Student: The target is an SH3b domain-containing protein from Streptomycetaceae, possibly just one domain of it: MAMDEHTDIATDATTDATTDAAADVSEDVAALAGSDDVTRYPIAPGYRVNVRTGPGTKYGIVRTLPYGMKIPVYCQKPGERVTGPYGTSNIWDNIANGQFVADAYVHTGSDGYIAPRCD

The starting antibody Fv is: VH: EVQLVQSGAEVKKPGESLKISCKGSGYTSTINRIGWVRQMPGKGLEWMGVIYLENSFTRYSPSFQGQVTISADKSISTAYLQWSSLKASDTAMYYCARIISVRYRKRQQYFIYVWGKGTTVTVSS VL: QSVLTQPPSASGTPGQRVTISCSGSSSNIGDSLVYWYQQLPGTAPKLFIYRNNKRPSGVPDRFSGSKSGTSASLAISGLRSEDEADYYCAAYDGSLSLIVFGTGTKVTVL

Predicted structure:
Amino acid sequence: MAMDEHTDIATDATTDATTDAAADVSEDVAALAGSDDVTRYPIAPGYRVNVRTGPGTKYGIVRTLPYGMKIPVYCQKPGERVTGPYGTSNIWDNIANGQFVADAYVHTGSDGYIAPRCD
Amino acid sequence: EVQLVQSGAEVKKPGESLKISCKGSGYTSTINRIGWVRQMPGKGLEWMGVIYLENSFTRYSPSFQGQVTISADKSISTAYLQWSSLKASDTAMYYCARIISVRYRKRQQYFIYVWGKGTTVTVSS
Amino acid sequence: QSVLTQPPSASGTPGQRVTISCSGSSSNIGDSLVYWYQQLPGTAPKLFIYRNNKRPSGVPDRFSGSKSGTSASLAISGLRSEDEADYYCAAYDGSLSLIVFGTGTKVTVL
Repeated sequence: MAMDEHTDIATDATTDATTDAAADVSEDVAALAGSDDVTRYPIAPGYRVNVRTGPGTKYGIVRTLPYGMKIPVYCQKPGERVTGPYGTSNIWDNIANGQFVADAYVHTGSDGYIAPRCD
Repeated sequence: EVQLVQSGAEVKKPGESLKISCKGSGYTSTINRIGWVRQMPGKGLEWMGVIYLENSFTRYSPSFQGQVTISADKSISTAYLQWSSLKASDTAMYYCARIISVRYRKRQQYFIYVWGKGTTVTVSS
Repeated sequence: QSVLTQPPSASGTPGQRVTISCSGSSSNIGDSLVYWYQQLPGTAPKLFIYRNNKRPSGVPDRFSGSKSGTSASLAISGLRSEDEADYYCAAYDGSLSLIVFGTGTKVTVL
């Protein structure tokens, strides 16, 4: 991911509202029944990111995201290896039906999978 | 205050099709995901899969992939579980459940917040 | 398909303490929060413990949960006849991207 470029960027992992087990950070009771939505993540600052019909740059472009857009990540799957501001990754993020974005351009705060694998 | 209303009990013969439903109702918060759980007579709970109502994204347990279809109608906050050809081994209680996502250790994790009352499906000759 | 292991049964007399173990792996209990559900005969399961050790409103304080490593435990102190039910642990398995259930424990009050 982008960590090789910025040793102290820490991936802005602060997007994770909870850290370790409940003993370290108590989750608000409202989270049981409160706002429950798909977590949204910003695309890398200063980039417009292409949305593809599949998990690779060989797939057609559906649209290009506006600067600073926060996108939902419904599921993730492996695909083409891409190098971006957050590092090198083969993870692709499903953001809508038939729409994928390279995870290397998405600030998830993690180098790995943060959402369910796509079927 | 009722959150999930499941369709009524079904008695079917092998080979017949079936579609059962689970509707979000009352003055509950927005329901984003509905999951399905099977419980065969005298047995434990089995996770079948989940659907996002917004866009019909589904994730099936491998044991149920290709065996059932989970679908949704977002406009009426309803999820469905469907068989194209029932078998006697499909005889079970089927629960729907409201699925909540929490973020823990930098990942989304699901848990079952609320269960429906269940739909009994009996498949016999 | 991954399953969390529970003893098939546990029993006690009124007033006794009963514990139910739940054994999993690093991909589920080790990295995920643990939940417990009570299923009274003929009824749907009901959330009794969330986030390892918390009780929803309305669950008696004699129920407690804990987690250590890849295992979790539910304890019922001061066992009562109405506690006779099946109990299931559950956790999200991150490698499978699925909820996994325990095998279930029937608690009998003698």

Where does it sit, numbering each chain sequentially?

Tutor: In the starting model, the heavy CDRs reach the target's acidic loop around D36, a strand carrying Y74 and C75, and the tail from I114 to D119. The light chain meets target L32, P116 and R117. All structures and outcomes here come from computation, not experiment.

Student: The first step is N to D at heavy position 32, in CDR-H1, where N hydrogen-bonds to the target's D36 backbone. How is it predicted to fare?

Tutor: Far worse, with no reliable pose. A negative charge beside target D36 and D37 is probably repelled.

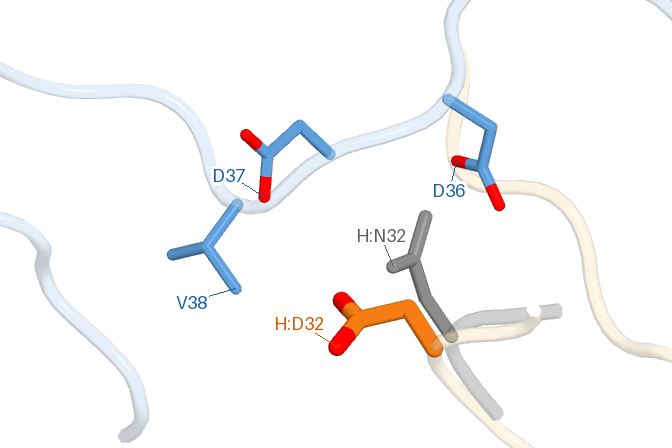
N to D at heavy 32, overlaid on the parent pose near target D36, D37 and V38, with the old side chain gray, the new orange and target residues blue. Here and below, any dashes link polar atoms that lie close in one sampled model; a bond that most other predictions lack is treated as absent in the text.

Student: Should I expect N to Q at heavy position 32 to leave binding intact? It lengthens the amide that meets that backbone.

Tutor: Expect a change for the worse. Q finds no stable partner, the pose moves, and heavy Y60 loses its backbone bond to target D119. The longer amide may be misplaced for the original bond.

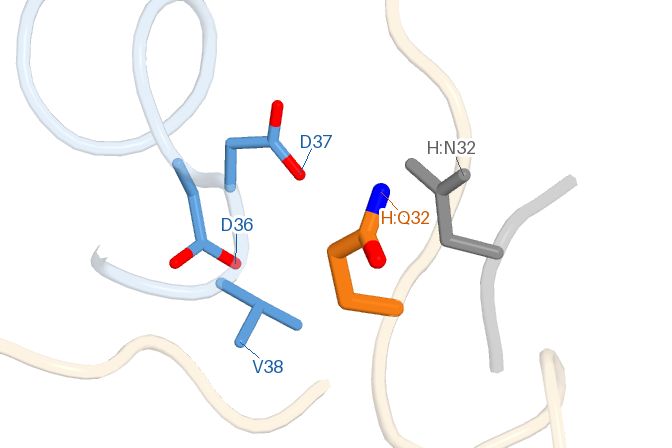
N to Q at heavy 32, near target D36, D37 and V38.

Student: Heavy R59, in CDR-H2, forms a salt bridge with target D119. Is R to F at position 59 likely to hurt?

Tutor: Yes, it likely does. F only grazes target R117, C118 and D119, and heavy Y60 lets go of D119, although heavy F57 gains contact with target N97. This spot seems to need a polar side chain.

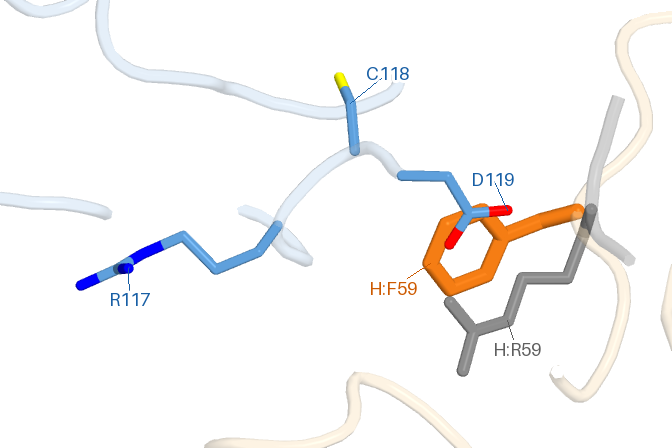
R to F at heavy 59, near target R117, C118 and D119.

Student: Heavy R107, in CDR-H3, rests against target I114. Is predicted binding up, down or flat with R to F at position 107?

Tutor: Down. F lies against target I114 and A115, but the pose shifts and heavy R103 stops packing against target Y41. The added nonpolar contact may not repay losing a positive charge near so acidic a target.

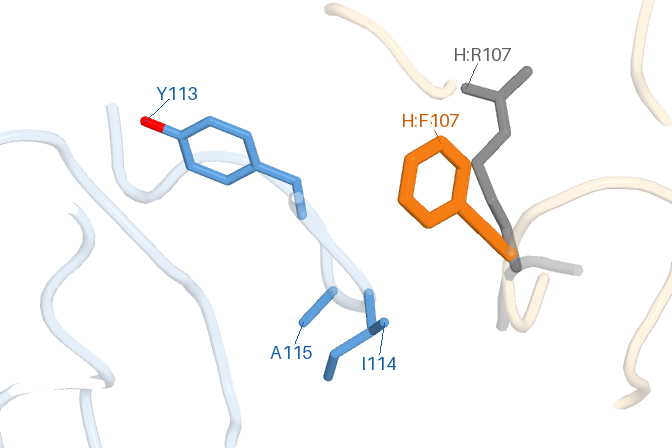
R to F at heavy 107, near target Y113, I114 and A115, with the parent overlaid on the new pose.

Student: Its neighbour, heavy K106, just brushes target G109 and I114. Does K to N at position 106 raise, lower or preserve modelled binding?

Tutor: Lowers it. N hydrogen-bonds to the backbone of target T108 and G109, and heavy R59 to that of target C118, but the pose moves and heavy R103 again loses its packing. New bonds don't guarantee a better interface, and the lost charge may matter more.

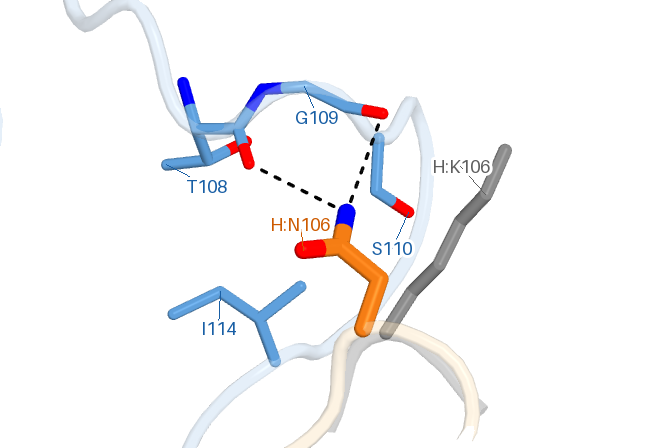
K to N at heavy 106, near target T108, G109 and I114, with the parent overlaid on the new pose.

Student: Heavy Q108 hydrogen-bonds to target T39 and pairs backbone to backbone with target I114. What's the predicted effect of Q to Y at position 108?

Tutor: Strongly negative, with no convincing complex. The ring may be too bulky where the two backbones come together.

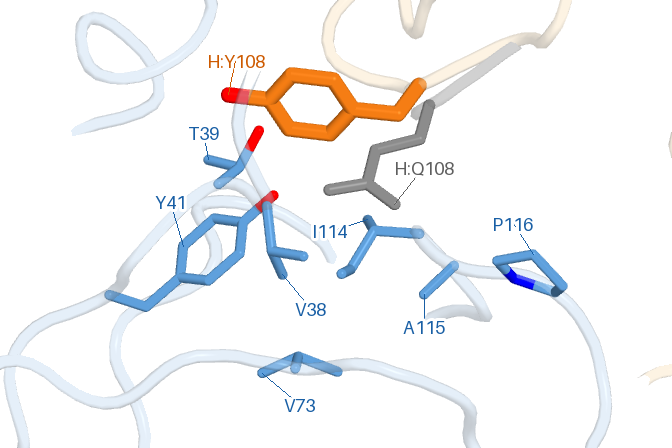
Q to Y at heavy 108, overlaid on the parent pose near target T39, Y41, I114 and P116.

Student: Light L33, in CDR-L1, has no consistent target contact. How does L to Y at position 33 fare?

Tutor: Worse, by prediction. Y finds no lasting partner either, the pose shifts and heavy R103's packing goes. The contacts give no clear cause.

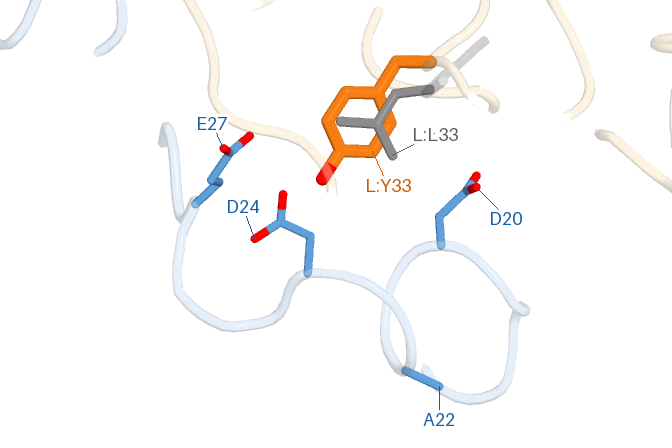
L to Y at light 33, near target D20, D24 and E27.

Student: Heavy R105, in CDR-H3, lightly touches target D20. Should I expect R to H at position 105 to change binding?

Tutor: Yes, the model says for the worse. H holds no contact, and in the shifted pose heavy F57 gains target Y74 while heavy R103 loses its packing. The shorter, mostly neutral histidine may give up a longer-range attraction to the target's acids.

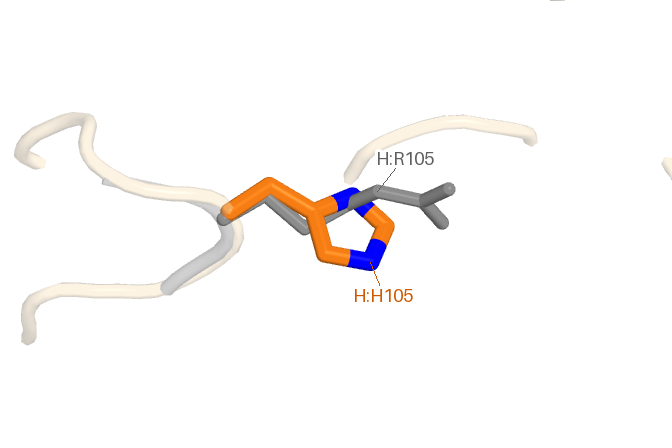
R to H at heavy 105, with the parent overlaid on the new pose and no target residue close enough to draw.

Student: Heavy Y113, at the end of CDR-H3, lies against target A33. Is Y to K at position 113 likely to hurt?

Tutor: Yes, probably. K keeps no contact and the pose moves. Heavy R33 trades its salt bridge with target D36 for backbone hydrogen bonds, and heavy S101 loses its bond to D36. This nonpolar helical patch appears to suit a ring better than a charge.

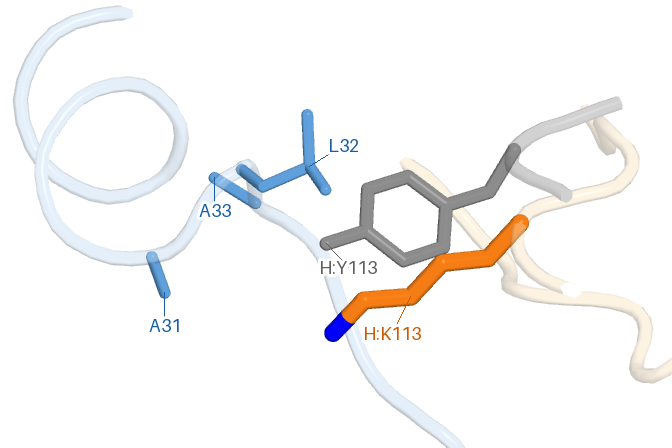
Y to K at heavy 113, near target A31, L32 and A33.

Student: Light Y50, a framework residue, sits against target L32. Up, down or flat for Y to R at position 50?

Tutor: Sharply down in the prediction, with no dependable pose. Acidic as the target is, its V29 and L32 are hydrophobic and presumably a poor home for arginine.

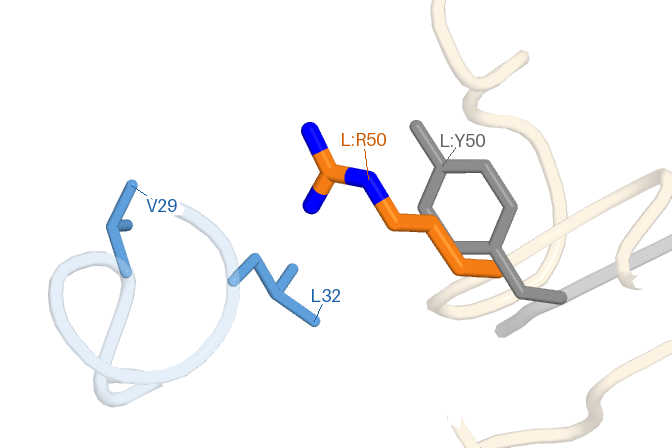
Y to R at light 50, near target V29 and L32.

Student: Heavy R33, in CDR-H1, makes that salt bridge with target D36. Does R to F at position 33 raise, lower or preserve modelled binding?

Tutor: Lowers it greatly, and no trustworthy pose emerges. A phenyl ring cannot pair with the carboxylate, which suggests the bridge is an anchor. No replacement so far is kept.

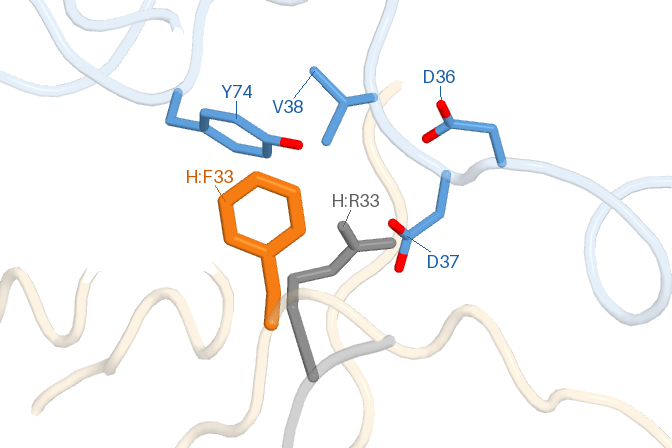
R to F at heavy 33, near target D36, D37, V38 and Y74.

Student: Back to heavy N32 and its bond to the target's D36 backbone. What's the predicted effect of N to Y at position 32?

Tutor: Positive, and this becomes the parent sequence. Y spreads over target D36, D37 and V38, heavy R33 adds a bond to the D37 backbone, and heavy F57 meets target Y74. The ring probably covers the loop as Q cannot, without D's repulsion. Heavy R103's packing and heavy Y60's bond disappear here too, so losing them need not mean a setback.

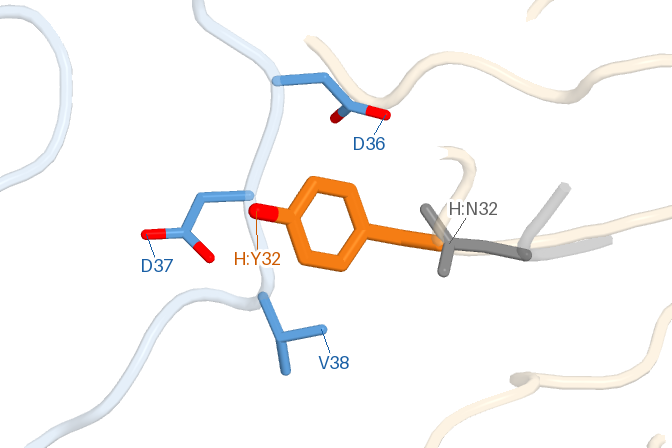
N to Y at heavy 32, near target D36, D37 and V38.

Student: In this parent, heavy R59 bridges to target D119 and hydrogen-bonds to the target's R117 backbone. How does R to Q at position 59 fare?

Tutor: It is predicted to fare better, and is carried forward. Q keeps the backbone bond without the bridge. Heavy F111 gains contact with target L32, while heavy Q108 loses its bond to target T39. Given F's result on the earlier parent, hydrogen bonding seems to matter more here than charge.

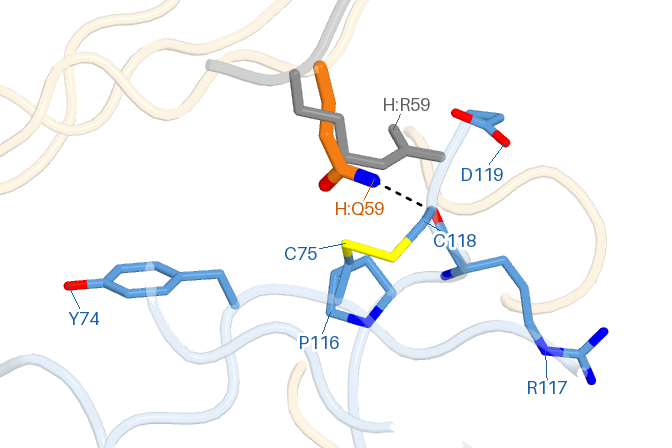
R to Q at heavy 59, near target R117, C118 and D119.

Student: Light Y92, in CDR-L3, only skims target P116. Should I expect Y to W at position 92 to change binding?

Tutor: Expect a change for the better, so W joins the parent sequence. It settles against P116, probably because the larger ring reaches the proline more fully. Heavy S56 also gains a backbone bond to target N97, and heavy F57 a contact with target N94.

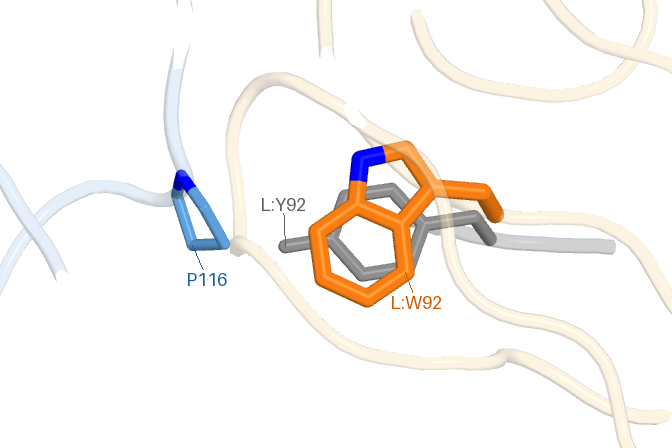
Y to W at light 92, near target P116.

Student: Heavy R33 now holds both the bridge to target D36 and the bond to the D37 backbone. Is R to Y at position 33 likely to hurt?

Tutor: Yes, likely a great deal, and no reliable pose is found, so R stays. As with F, the missing positive charge is the probable cause, and a hydroxyl seems no substitute.

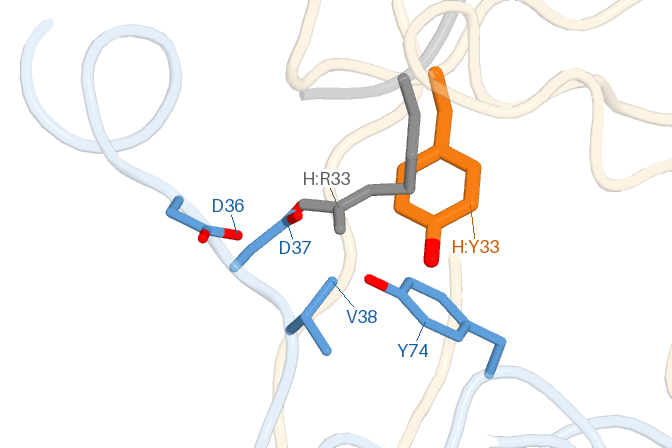
R to Y at heavy 33, near target D36, D37, V38 and Y74.

Student: Which design comes out best?

Tutor: The one with N to Y at heavy 32, R to Q at heavy 59 and Y to W at light 92. It has a confidently modelled interface and is predicted to bind far better than the start: VH: EVQLVQSGAEVKKPGESLKISCKGSGYTSTIYRIGWVRQMPGKGLEWMGVIYLENSFTQYSPSFQGQVTISADKSISTAYLQWSSLKASDTAMYYCARIISVRYRKRQQYFIYVWGKGTTVTVSS VL: QSVLTQPPSASGTPGQRVTISCSGSSSNIGDSLVYWYQQLPGTAPKLFIYRNNKRPSGVPDRFSGSKSGTSASLAISGLRSEDEADYYCAAWDGSLSLIVFGTGTKVTVL

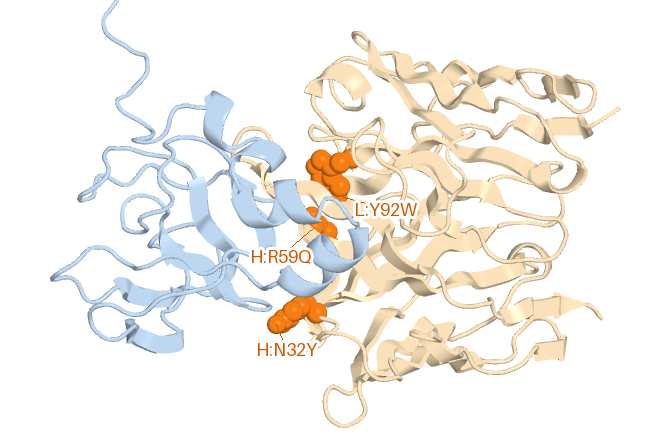
The final complex, with the target pale blue, the binder pale orange and the changed side chains as orange spheres.

Student: So what does this target want from a binder?

Tutor: At the target's D36 to V38 loop, the predictions favor arginine at heavy 33 for the salt bridge and tyrosine at heavy 32 to cover the surface. Along the target's tail, they favor glutamine at heavy 59 for the R117 backbone, tryptophan at light 92 against P116, and glutamine kept at heavy 108, whose backbone pairs with I114. The nonpolar patch from target V29 to A33 suits the tyrosines at light 50 and heavy 113. Heavy Y52 and F57 also pack around target Y74, though neither is varied.

The predictions argue against an acid at heavy 32, aromatic rings at heavy 33, 59 or 108, and positive charges on the nonpolar patch. They also favor keeping light L33 and the basic run at heavy 105 to 107, even where direct contact is sparse.